# Designing a minibinder for an NTF2 family protein

The target was a nuclear transport factor 2 (NTF2) family protein from Promicromonospora.

Target sequence: MTTQDMTPQSSTTDNTSIISAAFTALTETGDVDAVARVLTEDFAHHRPDGTSRTKAEWLAAVRGSLEHIDGMEVTVLHLLADGDQVMLHSRRRLPTGPEITVVDIMRFEDGLIAEAWELIEPTKEADAHLTWWA

Starting binder: SEEERRELLKKVQDIHFRIVRRLSRAVKKYSKEPDNEEKVKELKKVAKAFNSTFMKMLIEHKQGKLTLEELLKDVEEAADAVEKFIEVLESLN

Modelled complex:
């Protein structure tokens, strides 16, 4: 196959690479602009409480959080893709705060992230849910 | 093969992580003393440039404008340039 055969490669693995790169740039260097670059102009972020933020609102919130998340330890537990959706499952521990478990689901459109959903659970509170599912 | 493709993409991701981690550690090292303000500024500028370049390359690969082998080569060249920059910066008084 030559470079002139511009058949698109499978996008599933490449979507996880984009997520990994954006997450690494943000968490290692605080580079919010790297994250912004991979979002569509109409990007929407859906928060755990059911509210949503526009691209500009979400990026402002991320930028405002940088000092608070400085020194955060992140463990990626799963990074999975199916079609145009990617799921990032991570455990995060803030220097001053509790450990949390986070699931981020990102939907891609034309090679960029168009939507994201976030689920956050503080690890201390997970035990209440365990008795709920008996 | 799909196995070969996965391994090349892993190499690409590992390079990005290694380089940004090295830059981040250098920023923290030199931030301990105010005399290093210009070194810290330059390290932060290079980190942003590398992230931007890396992300552009990933997007171009996803768009079919680069093969995976071309992506790896371009990322290695960018990484080598950053490593040489850090060596020069660390050799200065």
């Amino acid at each position: 196959m030559t470079t002139q055969d511009m058949t698109p490669q499978s996008s599933t693995t490449d979507n996880t690479s984009i997520i990994s790169a954006a997450f690494t740039a943000l968490t290692e260097t605080g580079d919010v602009d790297a994250v912004a670059r991979v979002l569509t102009e109409d990007f929407a972020h859906h928060r755990p409480d059911g509210t949503s933020r526009t691209k500009a609102e979400w990026l402002a919130a991320v930028r405002g959080s940088l000092e608070h998340i400085d020194g955060m330890e992140v463990t990626v537990l799963h990074l999975l893709a199916d079609g145009d959706q990617v799921m990032l499952h991570s455990r995060r521990r803030l220097p001053t705060g509790p450990e949390i478990t986070v699931v981020d689901i990102m939907r891609f459109e034309d090679g960029l992230i168009a939507e994201a959903w976030e689920l956050i659970e503080p690890t201390k509170e997970a035990d209440a849910h365990l008795t709920w599912w008996a | 093969s799909e196995e070969e493709r996965r391994e090349l993409l892993k190499k690409v991701q590992d390079i990005h992580f290694r380089i940004v981690r090295r830059l981040s550690r250098a920023v923290k090292k030199y931030s301990k003393e105010p005399d290093n303000e210009e070194k810290v500024k330059e390290l932060k500028k290079v980190a942003k440039a590398f992230n931007s370049t890396f992300m552009k390359m990933l997007i171009e690969h996803k768009q079919g404008k680069l093969t995976l082998e071309e992506l790896l080569k371009d990322v290695e060249e960018a990484a080598d340039a950053v490593e040489k920059f850090i060596e020069v910066l660390e050799s200065l008084n």

All structures and binding effects described here were computed, not measured.

## Contacts along both binder helices

Round 1 put tryptophan in place of Phe17, arginine in place of Lys62 and arginine in place of Lys65. Phe17 had rested on target Thr24 and Glu28. Lys62 had touched target Asp14, Ile18 and Gly111 and hydrogen-bonded to Asn15, while Lys65 had no lasting partner. Binding dropped sharply, per the model. Trp17 and Arg65 made no lasting contact, and Arg62 left Ile18 but bonded to the Gly111 backbone. The binder shifted, breaking its Arg21 salt bridge to target Glu28. Added bulk may have displaced it.

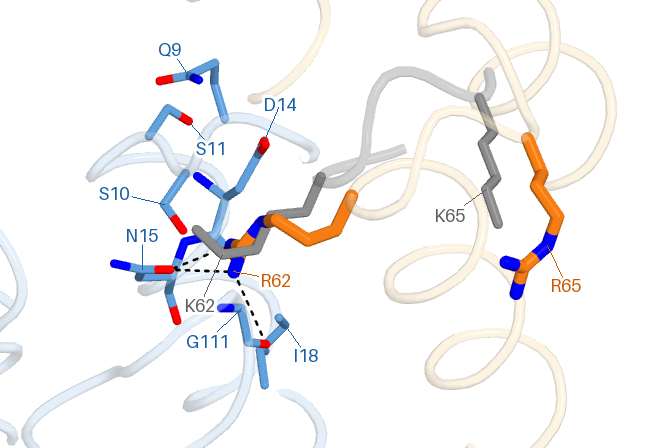
Arginine in place of Lys62 and Lys65 near target Asp14, Asn15, Ile18 and Gly111, with old side chains gray, new ones orange and target residues blue. Each close-up shows one of several predicted models, with close polar atoms joined by dashes; the text follows the consensus of the predictions, so the two can differ.

Round 2 put asparagine in place of Val20, phenylalanine in place of Met55 and leucine in place of Lys62. Val20 had touched target Glu28 and Thr29, and Met55 lay against target Ala21, Ala22, Arg37 and Val38. Relative to the incumbent, still the starting design, predicted affinity was greatly lowered. No reliable pose emerged, so the responsible substitution was unclear.

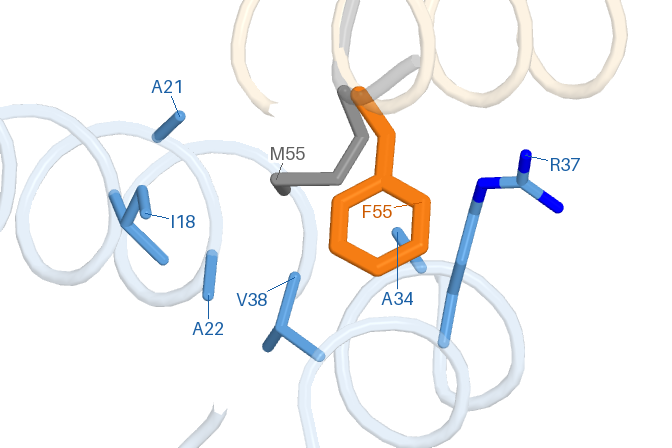
Phenylalanine in place of Met55, overlaid on the earlier pose by target Ala21, Ala22, Arg37 and Val38.

Round 3 tried methionine in place of Phe17, the neighbor of target Thr24 and Glu28. Predicted affinity was roughly maintained, and the incumbent stayed. Methionine touched the same residues, suggesting that an aromatic ring was unnecessary.

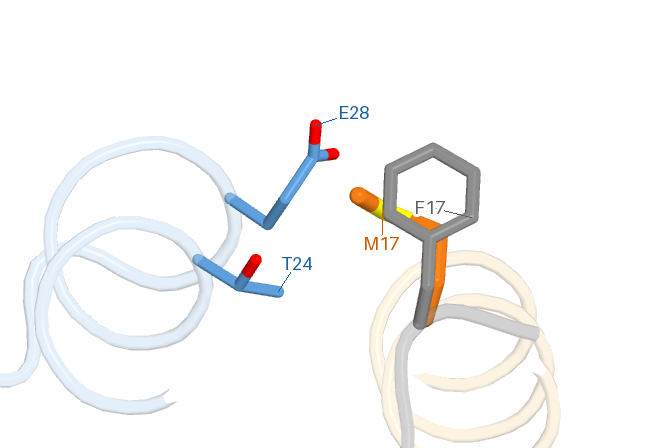
Methionine in place of Phe17, beside target Thr24 and Glu28.

## The middle of the interface

Round 4 put phenylalanine in place of Asn51, leucine in place of Phe54 and histidine in place of Leu58. Asn51 had touched target Ala25 and hydrogen-bonded to Thr29 and Asp31. Phe54 had covered target Ala21, and Leu58 target Ser17 and Ile18. As a result of these substitutions, computed affinity decreased steeply. The binder could not be placed with confidence. Phenylalanine cannot replace an amide's hydrogen bonds, although the other changes may also have contributed.

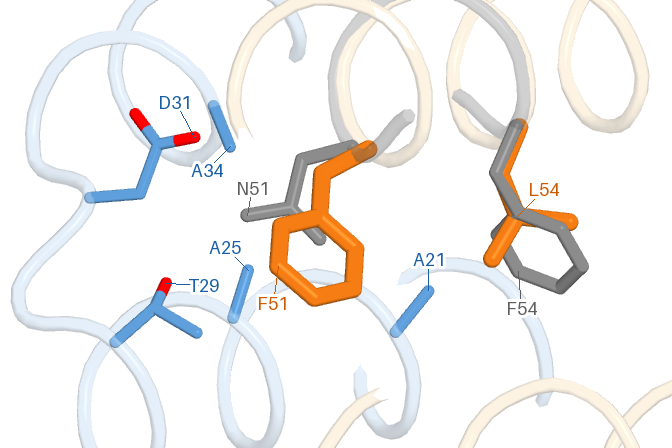
Phenylalanine in place of Asn51 and leucine in place of Phe54, overlaid on the earlier pose by target Ala21, Ala25, Thr29 and Asp31.

Round 5 tested isoleucine in place of Leu58, which sat on target Ser17 and Ile18. This was expected to weaken the complex greatly. Isoleucine kept both partners, but salt bridges from binder Arg21 to target Glu28 and binder Lys48 to target Asp31 vanished. Branching nearer the backbone perhaps altered how the helix sat, though the local contacts did not explain the loss.

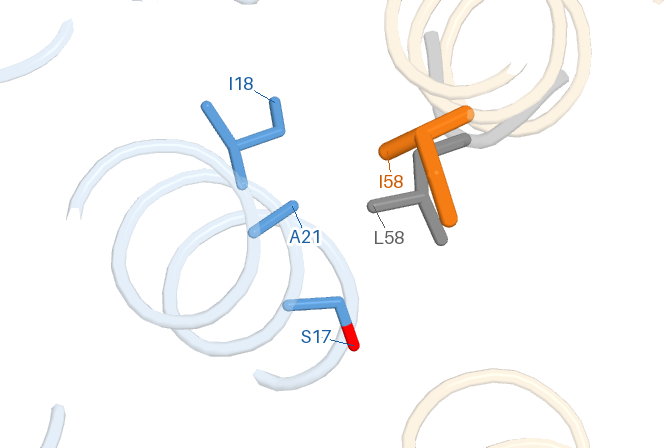
Isoleucine in place of Leu58, near target Ser17, Ile18 and Ala21.

Round 6 put tyrosine in place of His16, methionine in place of Asn51 and leucine in place of Ile59. His16 had rested on target Ala21 and Thr24, Asn51 had bonded to target Thr29 and Asp31, and Ile59 had grazed target Arg37 and Val38. Modelled binding dropped sharply. No dependable pose was found. Losing the Asn51 amide was again a plausible, though unisolated, cause.

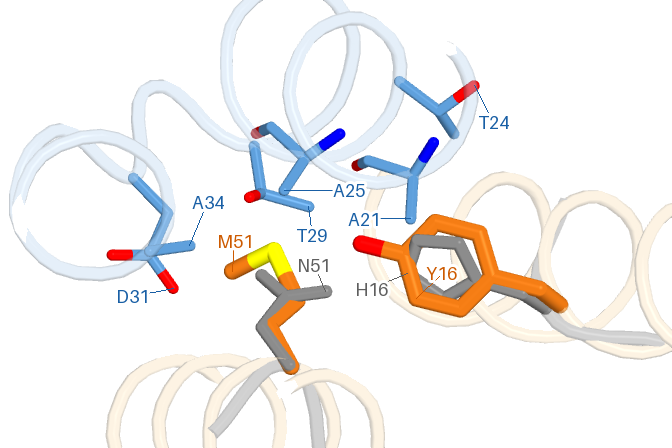
Methionine in place of Asn51 and tyrosine in place of His16, overlaid on the earlier pose by target Ala21, Thr24, Thr29 and Asp31.

## Around target Arg37 and Ala21

Round 7 tried arginine in place of Lys56, which only brushed target Arg37. Relative to the incumbent, predicted affinity was neither clearly raised nor lowered. Arg56 found no lasting partner, probably because one positive charge offers another little attraction.

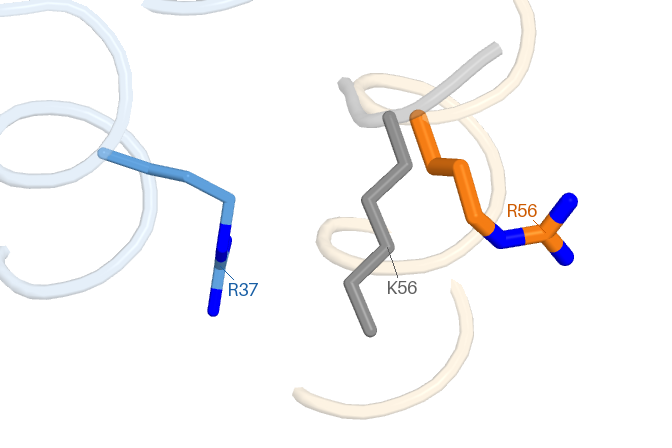
Arginine in place of Lys56, near target Arg37.

Round 8 put asparagine in place of Phe54, which covered target Ala21. Predicted affinity worsened. Asn54 made no lasting contact, and binder His16, Phe17 and Val20 each lost some packing. A small polar group was probably poor cover for alanine's methyl group.

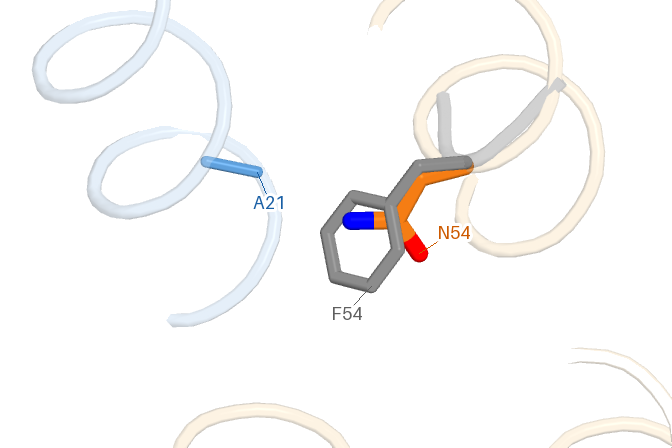
Asparagine in place of Phe54, near target Ala21.

Round 9 tested histidine in place of Lys56, on the fringe of target Arg37. After this substitution, computed affinity approximately held, and the starting design remained the incumbent. Histidine also failed to engage the target, suggesting that the lysine had contributed little.

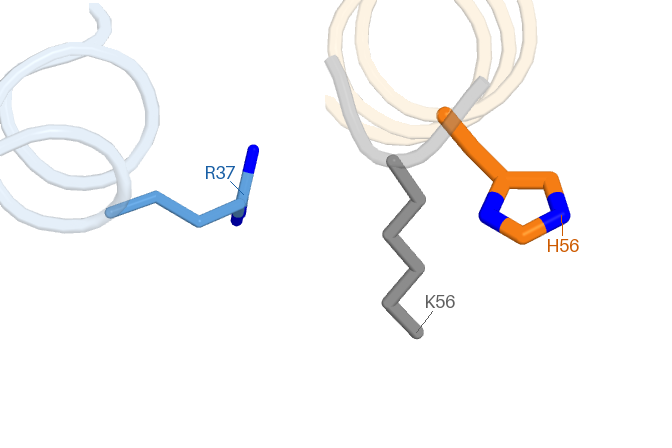
Histidine in place of Lys56, near target Arg37.

## Around target Thr13 and Asp14

Round 10 put alanine in place of Lys62, which reached target Asp14, Asn15, Ile18 and Gly111. This was expected to strengthen the complex, and the variant became the incumbent. Ala62 touched only Asp14, but binder Ile59 now packed against target Val38 and Leu112, and binder Gln63 hydrogen-bonded to the backbone of target Asp110. Despite its contacts, the long lysine had probably kept its neighbors from settling in.

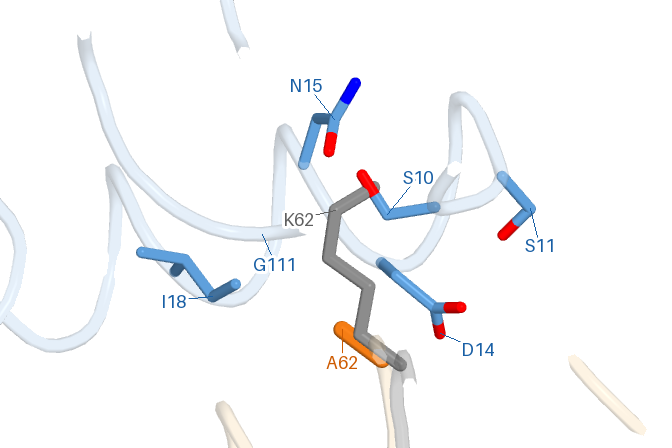
Alanine in place of Lys62, near target Asp14, Asn15, Ile18 and Gly111.

Round 11, built on the Ala62 design, put glutamate in place of Leu9, glutamine in place of Ala47 and phenylalanine in place of Lys56. Leu9 had rested on target Thr13, Ala47 had skimmed target Thr29 and Asp31, and Lys56 had brushed target Arg37. Binding dropped, per the model. Glu9 still touched Thr13 and Gln47 packed on Thr29, while Phe56 found no steady partner. Binder Arg5 and Arg21 lost their salt bridges to target Asp14 and Glu28. A new negative charge near Asp14 may have been partly responsible.

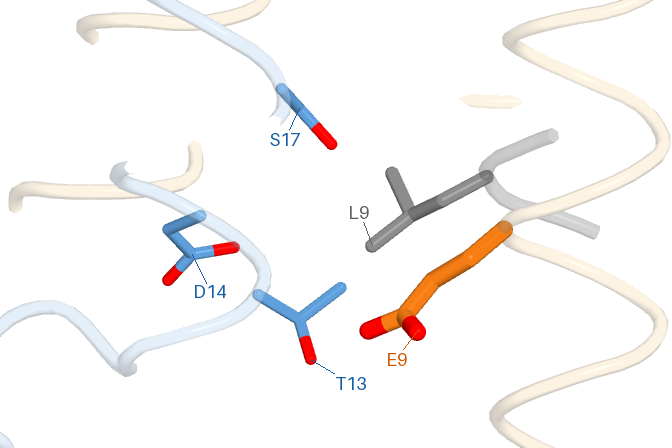
Glutamate in place of Leu9, near target Thr13, Asp14 and Ser17.

Round 12 tried phenylalanine in place of Leu9, the partner of target Thr13. Relative to the incumbent, predicted affinity was greatly lowered. No trustworthy pose remained, perhaps because the ring was too large to lie against this target helix.

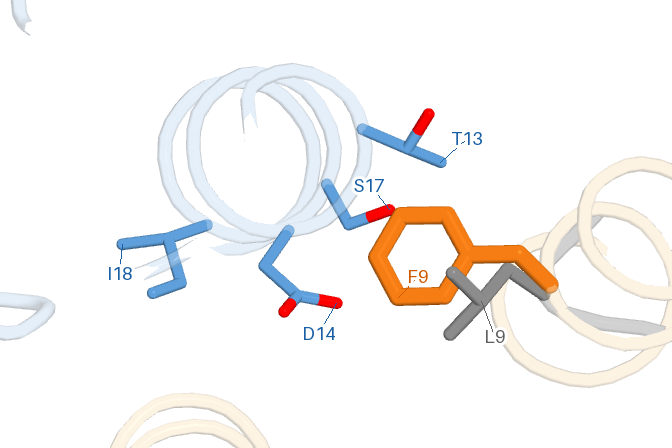
Phenylalanine in place of Leu9, overlaid on the earlier pose by target Thr13, Asp14, Ser17 and Ile18.

## The center and edges of the site

Round 13 put isoleucine in place of Met55, which lay among target Ala21, Ala22, Arg37 and Val38. Predicted affinity worsened severely. The model could not settle on a pose. Methionine's slender, flexible chain probably reached between target helices in a way that a shorter, branched one could not.

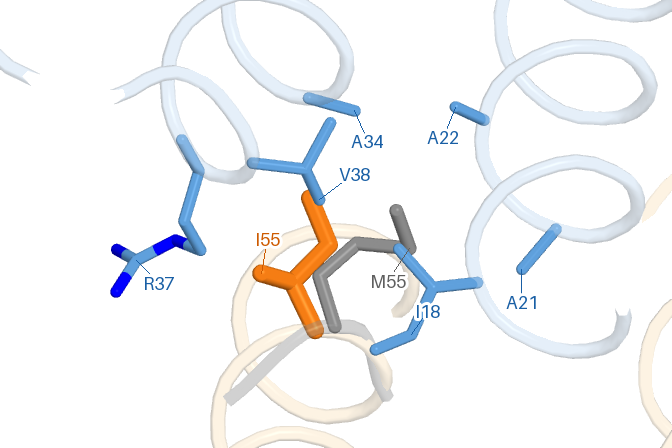
Isoleucine in place of Met55, overlaid on the earlier pose by target Ala21, Ala22, Arg37 and Val38.

Round 14 tested glutamate in place of Phe17, which in the incumbent rested on target Glu28. With this substitution, computed affinity roughly held, and the change was not carried forward. Glu17 merely grazed target Thr24, so packing from this position appeared dispensable.

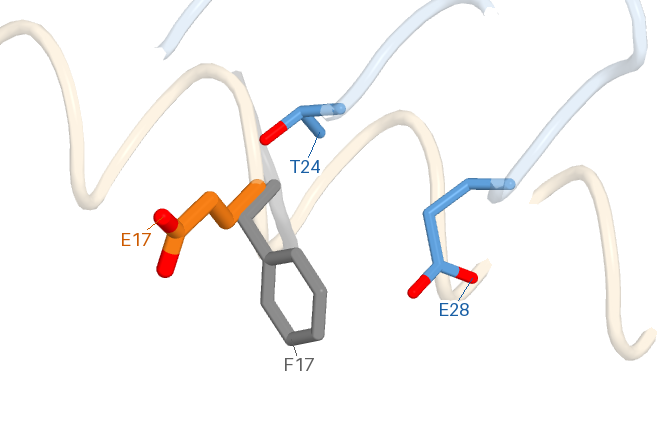
Glutamate in place of Phe17, near target Thr24 and Glu28.

Round 15 put isoleucine in place of Ala62, which touched target Asp14. This was expected to weaken the complex greatly. No convincing pose was found. As with lysine, arginine and leucine here, a larger side chain plausibly obstructed close approach.

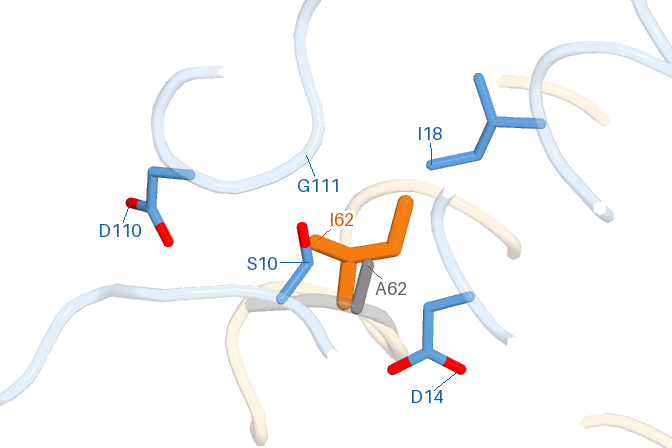
Isoleucine in place of Ala62, overlaid on the earlier pose by target Asp14, Ile18, Asp110 and Gly111.

Round 16 put glutamate in place of Phe17, leucine in place of Phe54 and aspartate in place of Lys56. The old residues had touched target Glu28, Ala21 and, faintly, Arg37, respectively. Binding rose, per the model, and this variant became the incumbent. Asp56 packed against Arg37 and formed a salt bridge with it, while Glu17 and Leu54 only grazed target Thr24 and Ala21. Binder Gln13 gained a hydrogen bond to target Thr24, and binder His16 reached target Ala25. The new charge pair was an attractive explanation, but neither Asp56 nor Leu54 was tested alone.

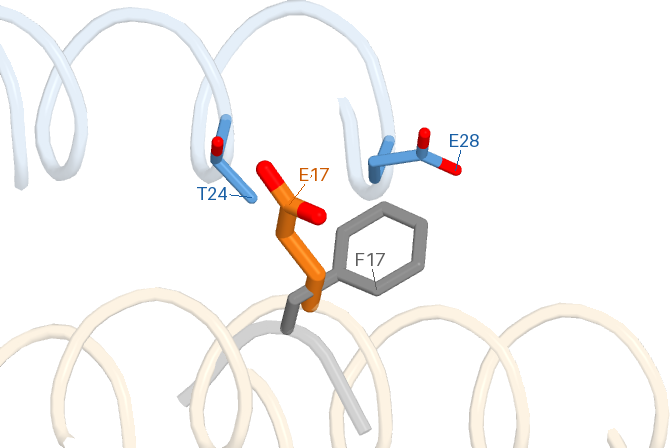
Glutamate in place of Phe17, near target Thr24 and Glu28.

## The whole interface

The best design overall came from round 16 and carried Glu17, Leu54, Asp56 and Ala62. It had a confidently modelled interface and was predicted to bind far better than the starting design.

Final binder: SEEERRELLKKVQDIHERIVRRLSRAVKKYSKEPDNEEKVKELKKVAKAFNSTLMDMLIEHAQGKLTLEELLKDVEEAADAVEKFIEVLESLN

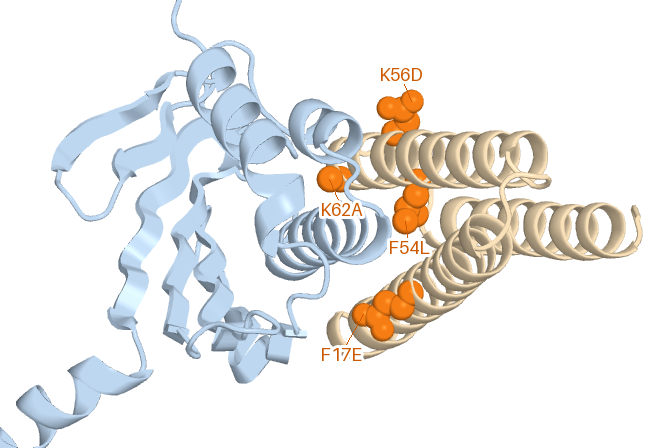
The final complex, with the target pale blue, the binder pale orange and side chains differing from the start as orange spheres.

The predictions favored a nonpolar center of well-matched shape: binder Met55 among target Ala21, Ala22, Ala34, Arg37 and Val38, Leu58 on target Ile18, and Leu9 on target Thr13 and Ser17. They also favored a small residue at binder position 62, apparently letting Ile59 reach target Val38 and Leu112.

Around that center, the favored design paired opposite charges: binder Arg5 with target Asp14, Arg21 with target Glu28, Lys48 with target Asp31 and Asp33, and Asp56 with target Arg37. It kept binder Asn51 bonded to target Thr29 and Asp31, although that residue was never changed alone. Binder position 17 tolerated methionine or glutamate.

The predictions argued against isoleucine at binder positions 55 and 58, phenylalanine at 9, asparagine at 54 and bulk at 62.